Engineer: The target is a putative cofilin/actin depolymerizing factor from Trypanosomatidae.

Target sequence: MAMSGVSVADECVTALNDLRHKKSRYVIMHIVDQKSIAVKTIGERGANFDQFIEAIDKNVPCYAAFDFEYTTNDGPRDKLILISWNPDSGAPRTKMLYSSSRDALVPLTQGFQGIQANDASGLDFEEISRKVKSNR

Starting minibinder: SRDEEIKRIILPIFAIMYDEIGDYEENGKEVPKELYQLFDFLYDILNKVQNKVWEEEAREERRRQ

Structure prediction before any mutation:
């Protein structure tokens, strides 16, 4: 349970485990009823980055997990990421709720690279790639 | 770390502010502008430290592997 009192629905556990085991490519989660984090959208294994970004409703906050693929000098790599999408246009109270609820996902996202995104630049492929590569 | 400590201070404040603003709105009262100003200030700090905390966690995880 997060500081806000928000809990994580059991469906998130299943969805994030499926993501870890490459059964899906992304999981988008949101807070429902100000009480729990729930699955909003699951992306199939064949989904690409553009499809993932398209699935994020840019007007509302979410937690978006993705198996991010990038290229290094040693070849292709992937990294599980968890984007905290909290758009700048959002209401302050909603930003408070999502900021204070994100810690509820920590036990389910061990090994994921956390990323804070507040506008379109934070969802840019090259910007995310730079953050993932700089933490190698 | 200091960044983790700053985060631990800010997040409970947001939980309290969430409830306080809700109380103003439910009672038909105007929310004091100072609460929004405080939120904006703390939110900027949180966003800066949040990425640093997550970057350090990722580096530590790699070193342990």
């Amino acid at each position: 349970m997060a500081m806000s009192g928000v809990s994580v629905a059991d469906e998130c556990v299943t969805a994030l485990n499926d993501l870890r085991h490459k059964k899906s490519r992304y999981v988008i989660m949101h807070i429902v009823d100000q009480k729990s984090i729930a699955v909003k959208t699951i992306g199939e294994r064949g989904a690409n980055f553009d499809q993932f970004i398209e699935a994020i409703d840019k007007n509302v906050p979410c937690y978006a997990a993705f198996d991010f693929e990038y290229t290094t000098n040693d070849g292709p790599r992937d990294k599980l990421i968890l984007i905290s999408w909290n758009p700048d246009s959002g209401a302050p109270r909603t930003k408070m709720l999502y900021s204070s609820s994100r810690d509820a996902l920590v036990p389910l996202t061990q090994g994921f690279q956390g990323i804070q995104a507040n506008d379109a630049s934070g969802l840019d492929f090259e910007e995310i790639s730079r953050k993932v590569k700089s933490n190698r | 770390s200091r960044d983790e400590e700053i985060k631990r201070i800010i997040l409970p404040i947001f939980a309290i502010m969430y409830d306080e603003i809700g109380d103003y709105e439910e009672n038909g009262k105007e929310v004091p502008k100072e609460l929004y100003q405080l939120f904006d200030f703390l939110y900027d700090i949180l966003n800066k430290v949040q990425n640093k905390v997550w970057e350090e966690e990722a580096r530590e995880e790699r070193r342990r592997q």

Analyst: Every structure and binding outcome here is predicted, not measured.

Engineer: How does the variant with Tyr18 to Asp, in the binder's first helix, bind compared with the start?

Analyst: It is predicted to bind more weakly. Tyr18 lies against the target's Arg93 and Leu97 and makes a backbone hydrogen bond with Arg93. Asp trades these for a salt bridge to Arg93, and binder Ile21 loses target Met96. Charge pairing seems a poor substitute for the ring's packing. The start remains the incumbent.

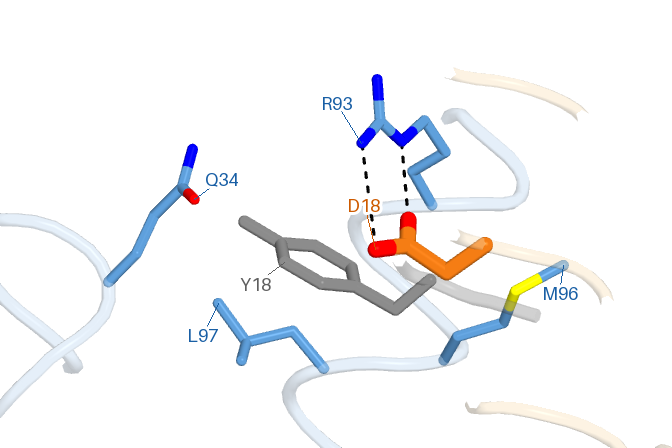
Tyr18 to Asp, with the old side chain gray, the new one orange, and target Gln34, Arg93, Met96 and Leu97 blue. The close-ups each come from a single predicted structure, whose polar contacts are dashed; the description keeps to bonds found in a majority of the models.

Engineer: What are Asn47 to Ser and Arg59 to His, both in the second helix, likely to do to binding?

Analyst: Diminish it, the predictions say. Asn47 rests on target Gln116, which the shorter Ser only grazes. His59 loses arginine's faint contact with target Asn135, while binder Tyr43 gains packing on target Asn86. Lost reach may matter, but neither swap is isolated.

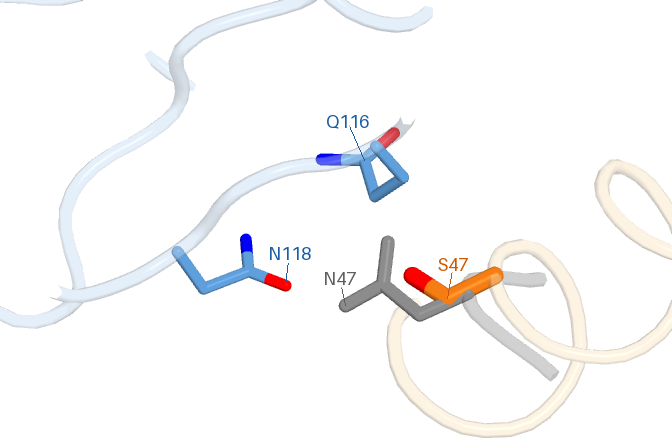
Asn47 to Ser, with target Gln116 and Asn118.

Engineer: Is binding diminished with Leu11 to Glu and Leu46 to Met, one in each helix?

Analyst: Yes, predicted binding is diminished. Leu11 sits against target Ser99, whereas Glu brings a negative charge near target Asp103. Binder Pro12, Phe14 and Tyr18 also lose some packing, though Tyr18 gains target Met3. Position 46 only brushes Ser99 either way, so repulsion is a plausible but unproven cause.

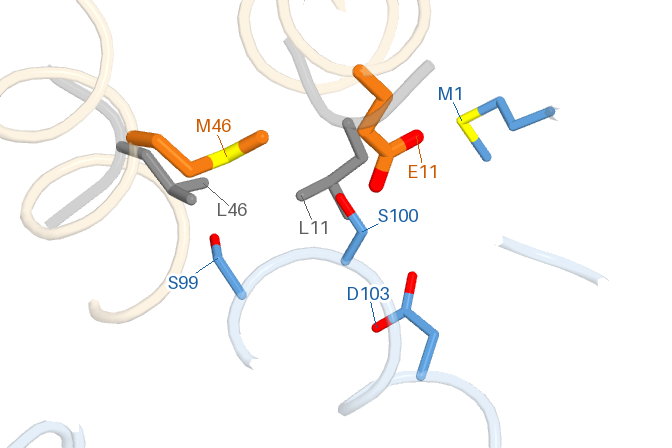
Leu11 to Glu and Leu46 to Met, with target Ser99, Ser100 and Asp103.

Engineer: Is Met17 to Ile, in the first helix, an upgrade over the incumbent?

Analyst: No, it's a large predicted downgrade. Both residues touch target Met96, but binder Ile21, Trp54 and Ala58 lose target Met96, Gln116 and Asn135, respectively. Binder Tyr18 gains a hydrogen bond to target Gln34. Branched Ile may fit less well than flexible Met, shifting both helices.

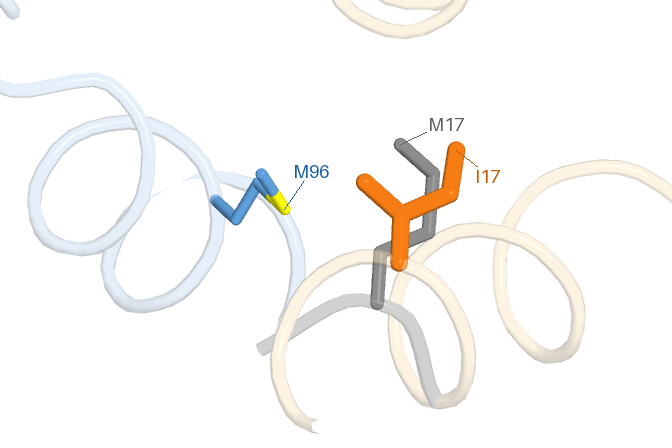
Met17 to Ile, with target Met96.

Engineer: How does Ile21 to Met, a turn further along, compare with the incumbent?

Analyst: It is expected to bind about as well. Met keeps the contacts with target Arg93 and Met96 and adds Pro92, with no evident benefit. Ile stays.

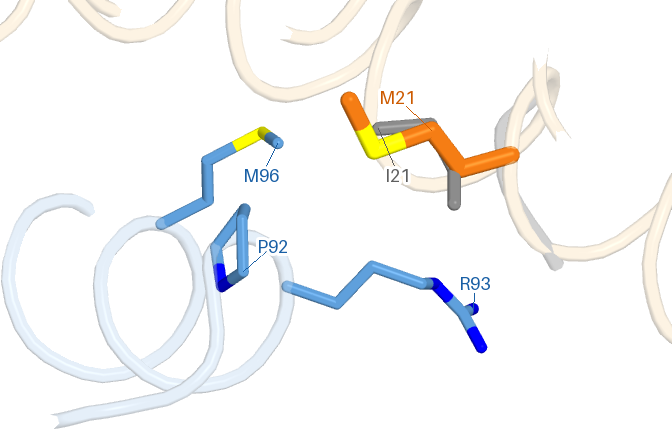
Ile21 to Met, with target Pro92, Arg93 and Met96.

Engineer: What's Leu46 to Tyr, in the second helix, likely to do?

Analyst: Enhance binding, by prediction. Leu hardly reaches target Ser99, while Tyr settles against it. The larger ring probably fills space that Leu and Met leave open. Tyr46 joins the incumbent.

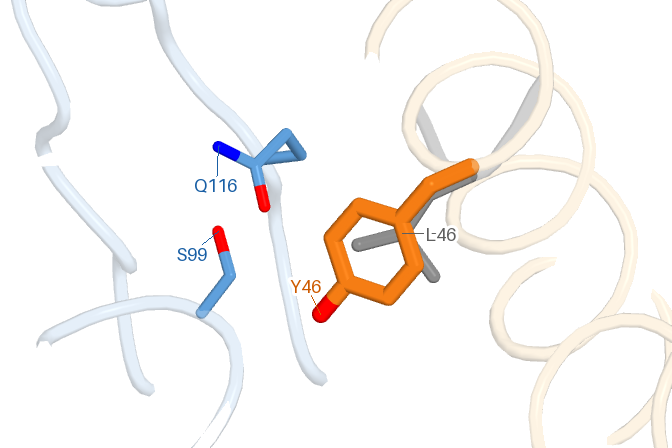
Leu46 to Tyr, with target Ser99 and Gln116.

Engineer: Is binding diminished with Tyr43 to Leu and Glu61 to Arg, in the same helix?

Analyst: Yes, predicted binding falls sharply. Tyr43 leans on target Lys95 and hydrogen-bonds to Asn118, and Glu61 forms a salt bridge with target Lys79. The variant cannot be placed reliably, so its contacts are unknown. Losing the ring, reversing the charge, or both could be responsible.

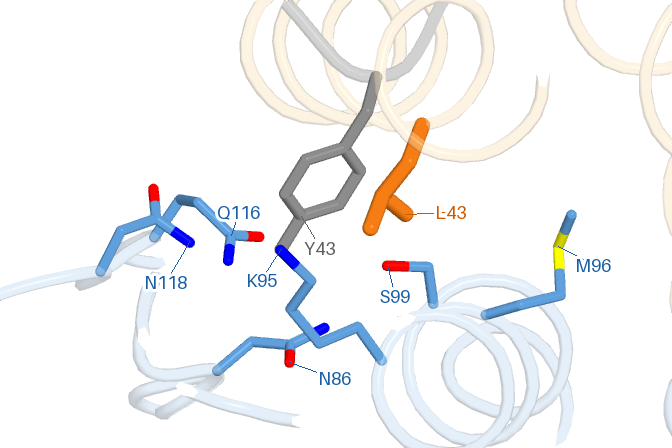
Tyr43 to Leu, with target Asn86, Lys95 and Asn118.

Engineer: Is Pro12 to Ala in the first helix, together with Tyr43 to Trp, an upgrade?

Analyst: Yes, a predicted upgrade, and both swaps carry forward. Trp43 keeps target Lys95, packs against Asn86, and hydrogen-bonds to Asp88 instead of Asn118. Ala12 gives up proline's contact with target Met3. Binder Asn47 gains a hydrogen bond to target Gln116, while binder Ile21 loses Met96. The broader ring may suit this patch and Ala may steady the helix, but this round cannot divide the credit.

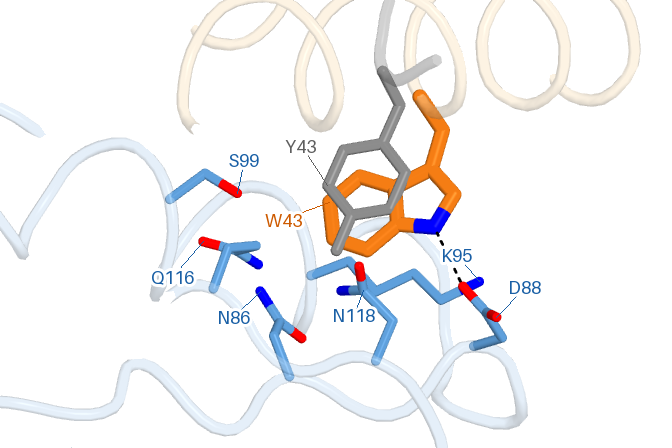
Tyr43 to Trp, with target Asn86, Asp88, Lys95 and Asn118.

Engineer: How does Glu25 to Ala, in the first helix, compare?

Analyst: Modelled binding is about the same. The salt bridge to target Arg93 disappears, and binder Ile21 regains target Met96. That bridge appears dispensable, though the incumbent keeps Glu.

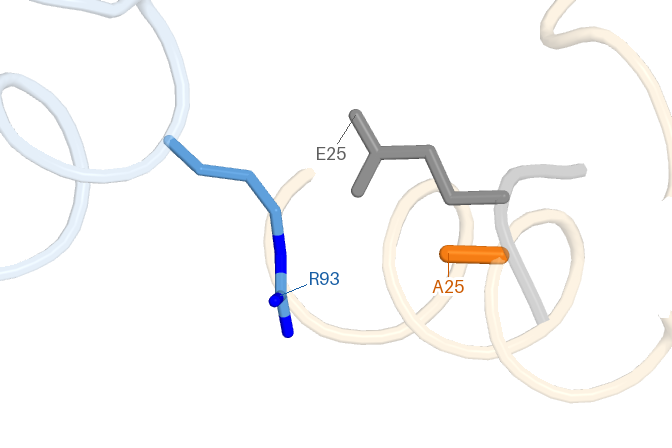
Glu25 to Ala, with target Arg93.

Engineer: What's Trp54 to Leu, in the second helix, likely to do?

Analyst: It is expected to enhance binding, so Leu54 is kept. Leu holds the target's Gly114, Ile115 and Gln116 but drops tryptophan's contact with Arg102, and binder Glu61 loses its bridge to target Lys79. The contacts don't explain the gain; perhaps a smaller hydrophobic group sits more easily on this strand.

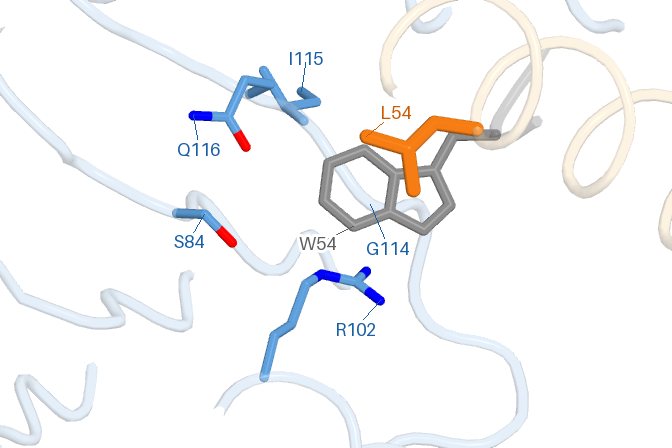
Trp54 to Leu, with target Arg102, Gly114, Ile115 and Gln116.

Engineer: Is binding diminished with Arg8 to Tyr, in the first helix?

Analyst: No, it is predicted to hold about level. A salt bridge with target Asp103 becomes a hydrogen bond plus packing, apparently a fair exchange, with a few contacts shifting elsewhere. Arg stays.

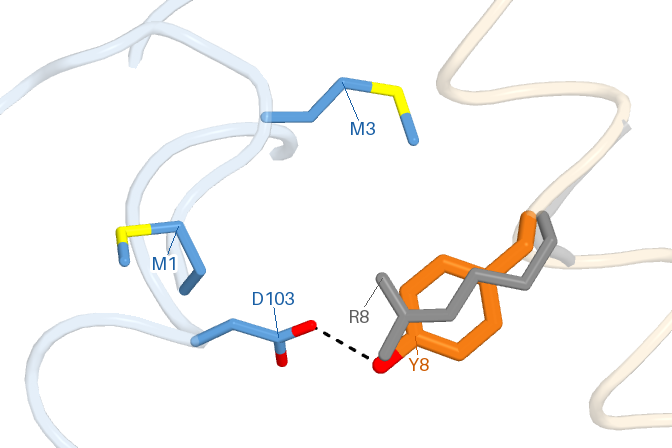
Arg8 to Tyr, with target Met1, Met3 and Asp103.

Engineer: Is Gly22 to Ala, also in that helix, an upgrade?

Analyst: No, it's computed to be a sideways move. Either residue only skims target Arg93, so the added methyl probably has little to grip. Gly stays.

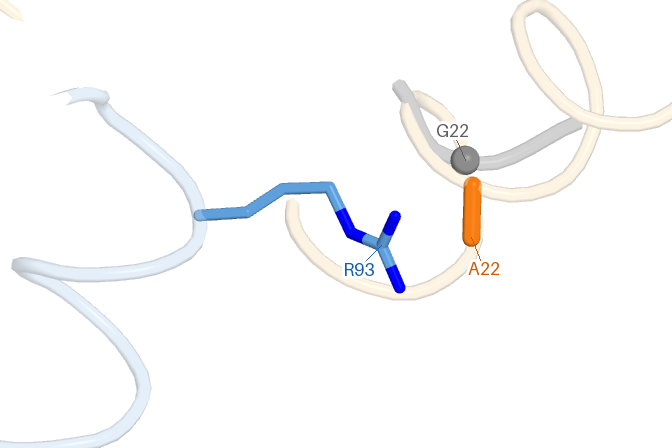
Gly22 to Ala, with target Arg93.

Engineer: How does Asn51 to Glu, in the second helix, compare?

Analyst: It is predicted to bind much as the incumbent does. A marginal contact with target Gln116 gives way to a salt bridge with Lys131. The cost of drawing charges out of water may offset their attraction. Asn stays.

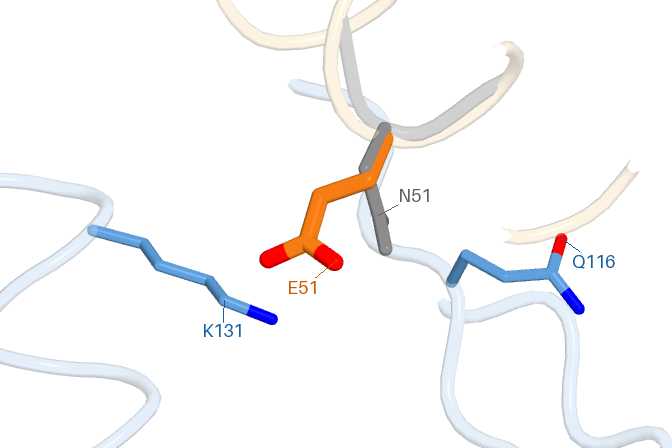
Asn51 to Glu, with target Gln116 and Lys131.

Engineer: What are Phe14 to Trp and Ala58 to Leu, one per helix, likely to do?

Analyst: Likely nothing to predicted binding. Trp14 covers target Met96 and Ser99 as Phe does, while Leu58 keeps target Gln113 but loses Asn135. Binder Glu61 regains target Lys79, and binder Arg62 loses a hydrogen bond to target Arg136. The extra bulk seems to add little, and neither swap is kept.

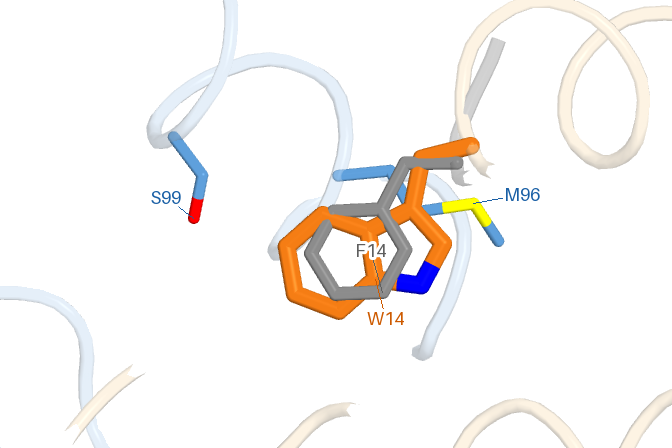
Phe14 to Trp, with target Met96 and Ser99.

Engineer: Is binding diminished with Leu11 to Gln, in the first helix?

Analyst: No, modelled binding is essentially unchanged. Leu touches target Ser99 and Ser100; Gln touches Met3 and Ser100 and hydrogen-bonds to the Ser99 backbone. A neutral polar residue is tolerated, which supports charge as the trouble in the Glu11 round. Leu stays.

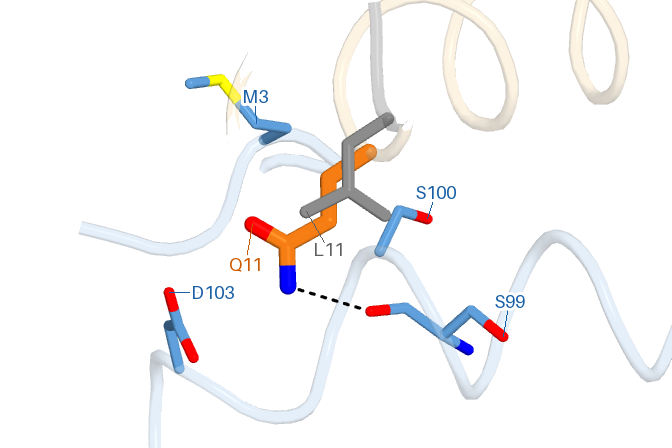
Leu11 to Gln, with target Met3, Ser99, Ser100 and Asp103.

Engineer: Is Ile21 to Met with Ala58 to Glu an upgrade?

Analyst: No, a sideways move by prediction. Met21 adds target Pro92 and Met96 to its Arg93 contact. Glu58 keeps target Gln113, loses Asn135 and forms a salt bridge with Lys79, while binder Arg62 gains hydrogen bonds. The contacts don't reveal why this brings no gain, and the incumbent stands.

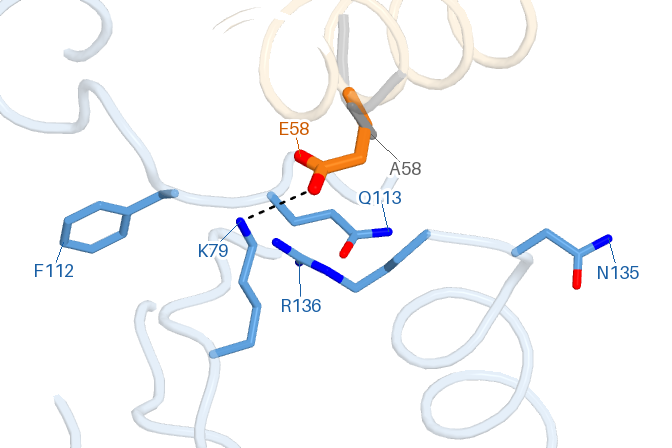
Ala58 to Glu, with target Lys79, Gln113 and Asn135.

Engineer: Which design comes out best?

Analyst: The one carrying Pro12 to Ala, Tyr43 to Trp, Leu46 to Tyr and Trp54 to Leu. It is predicted to bind far better than the start, with a confidently modelled interface.

Its sequence: SRDEEIKRIILAIFAIMYDEIGDYEENGKEVPKELYQLFDFLWDIYNKVQNKVLEEEAREERRRQ

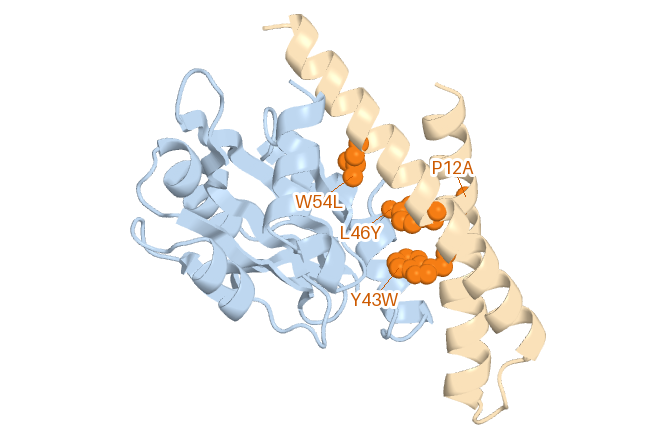
The final complex, with the target pale blue, the binder pale orange, and side chains that differ from the start as orange spheres.

Engineer: What does this target want from a binder?

Analyst: The predictions favor hydrophobic and aromatic cover over the target's helix from Pro92 to Ser100, supplied by binder Phe14, Met17, Tyr18, Tyr36, Phe39 and Tyr46. They prefer flexible Met at 17 and rings at 18 and 46. They also favor Trp43 beside target Asp88 and Lys95, at least alongside binder Ala12, and Leu over Trp at 54 against the target's strand. Binder Asn47 and Arg62 supply hydrogen bonds.

The predictions argue against Ile17 and Asp18 in the binder. Paired swaps also cast suspicion on an acid at 11, shorter side chains at 43 and 47, and Arg at 61. Adding salt bridges at 51 or 58, or removing one at 25, makes little predicted difference, so well-fitted packing appears to matter more.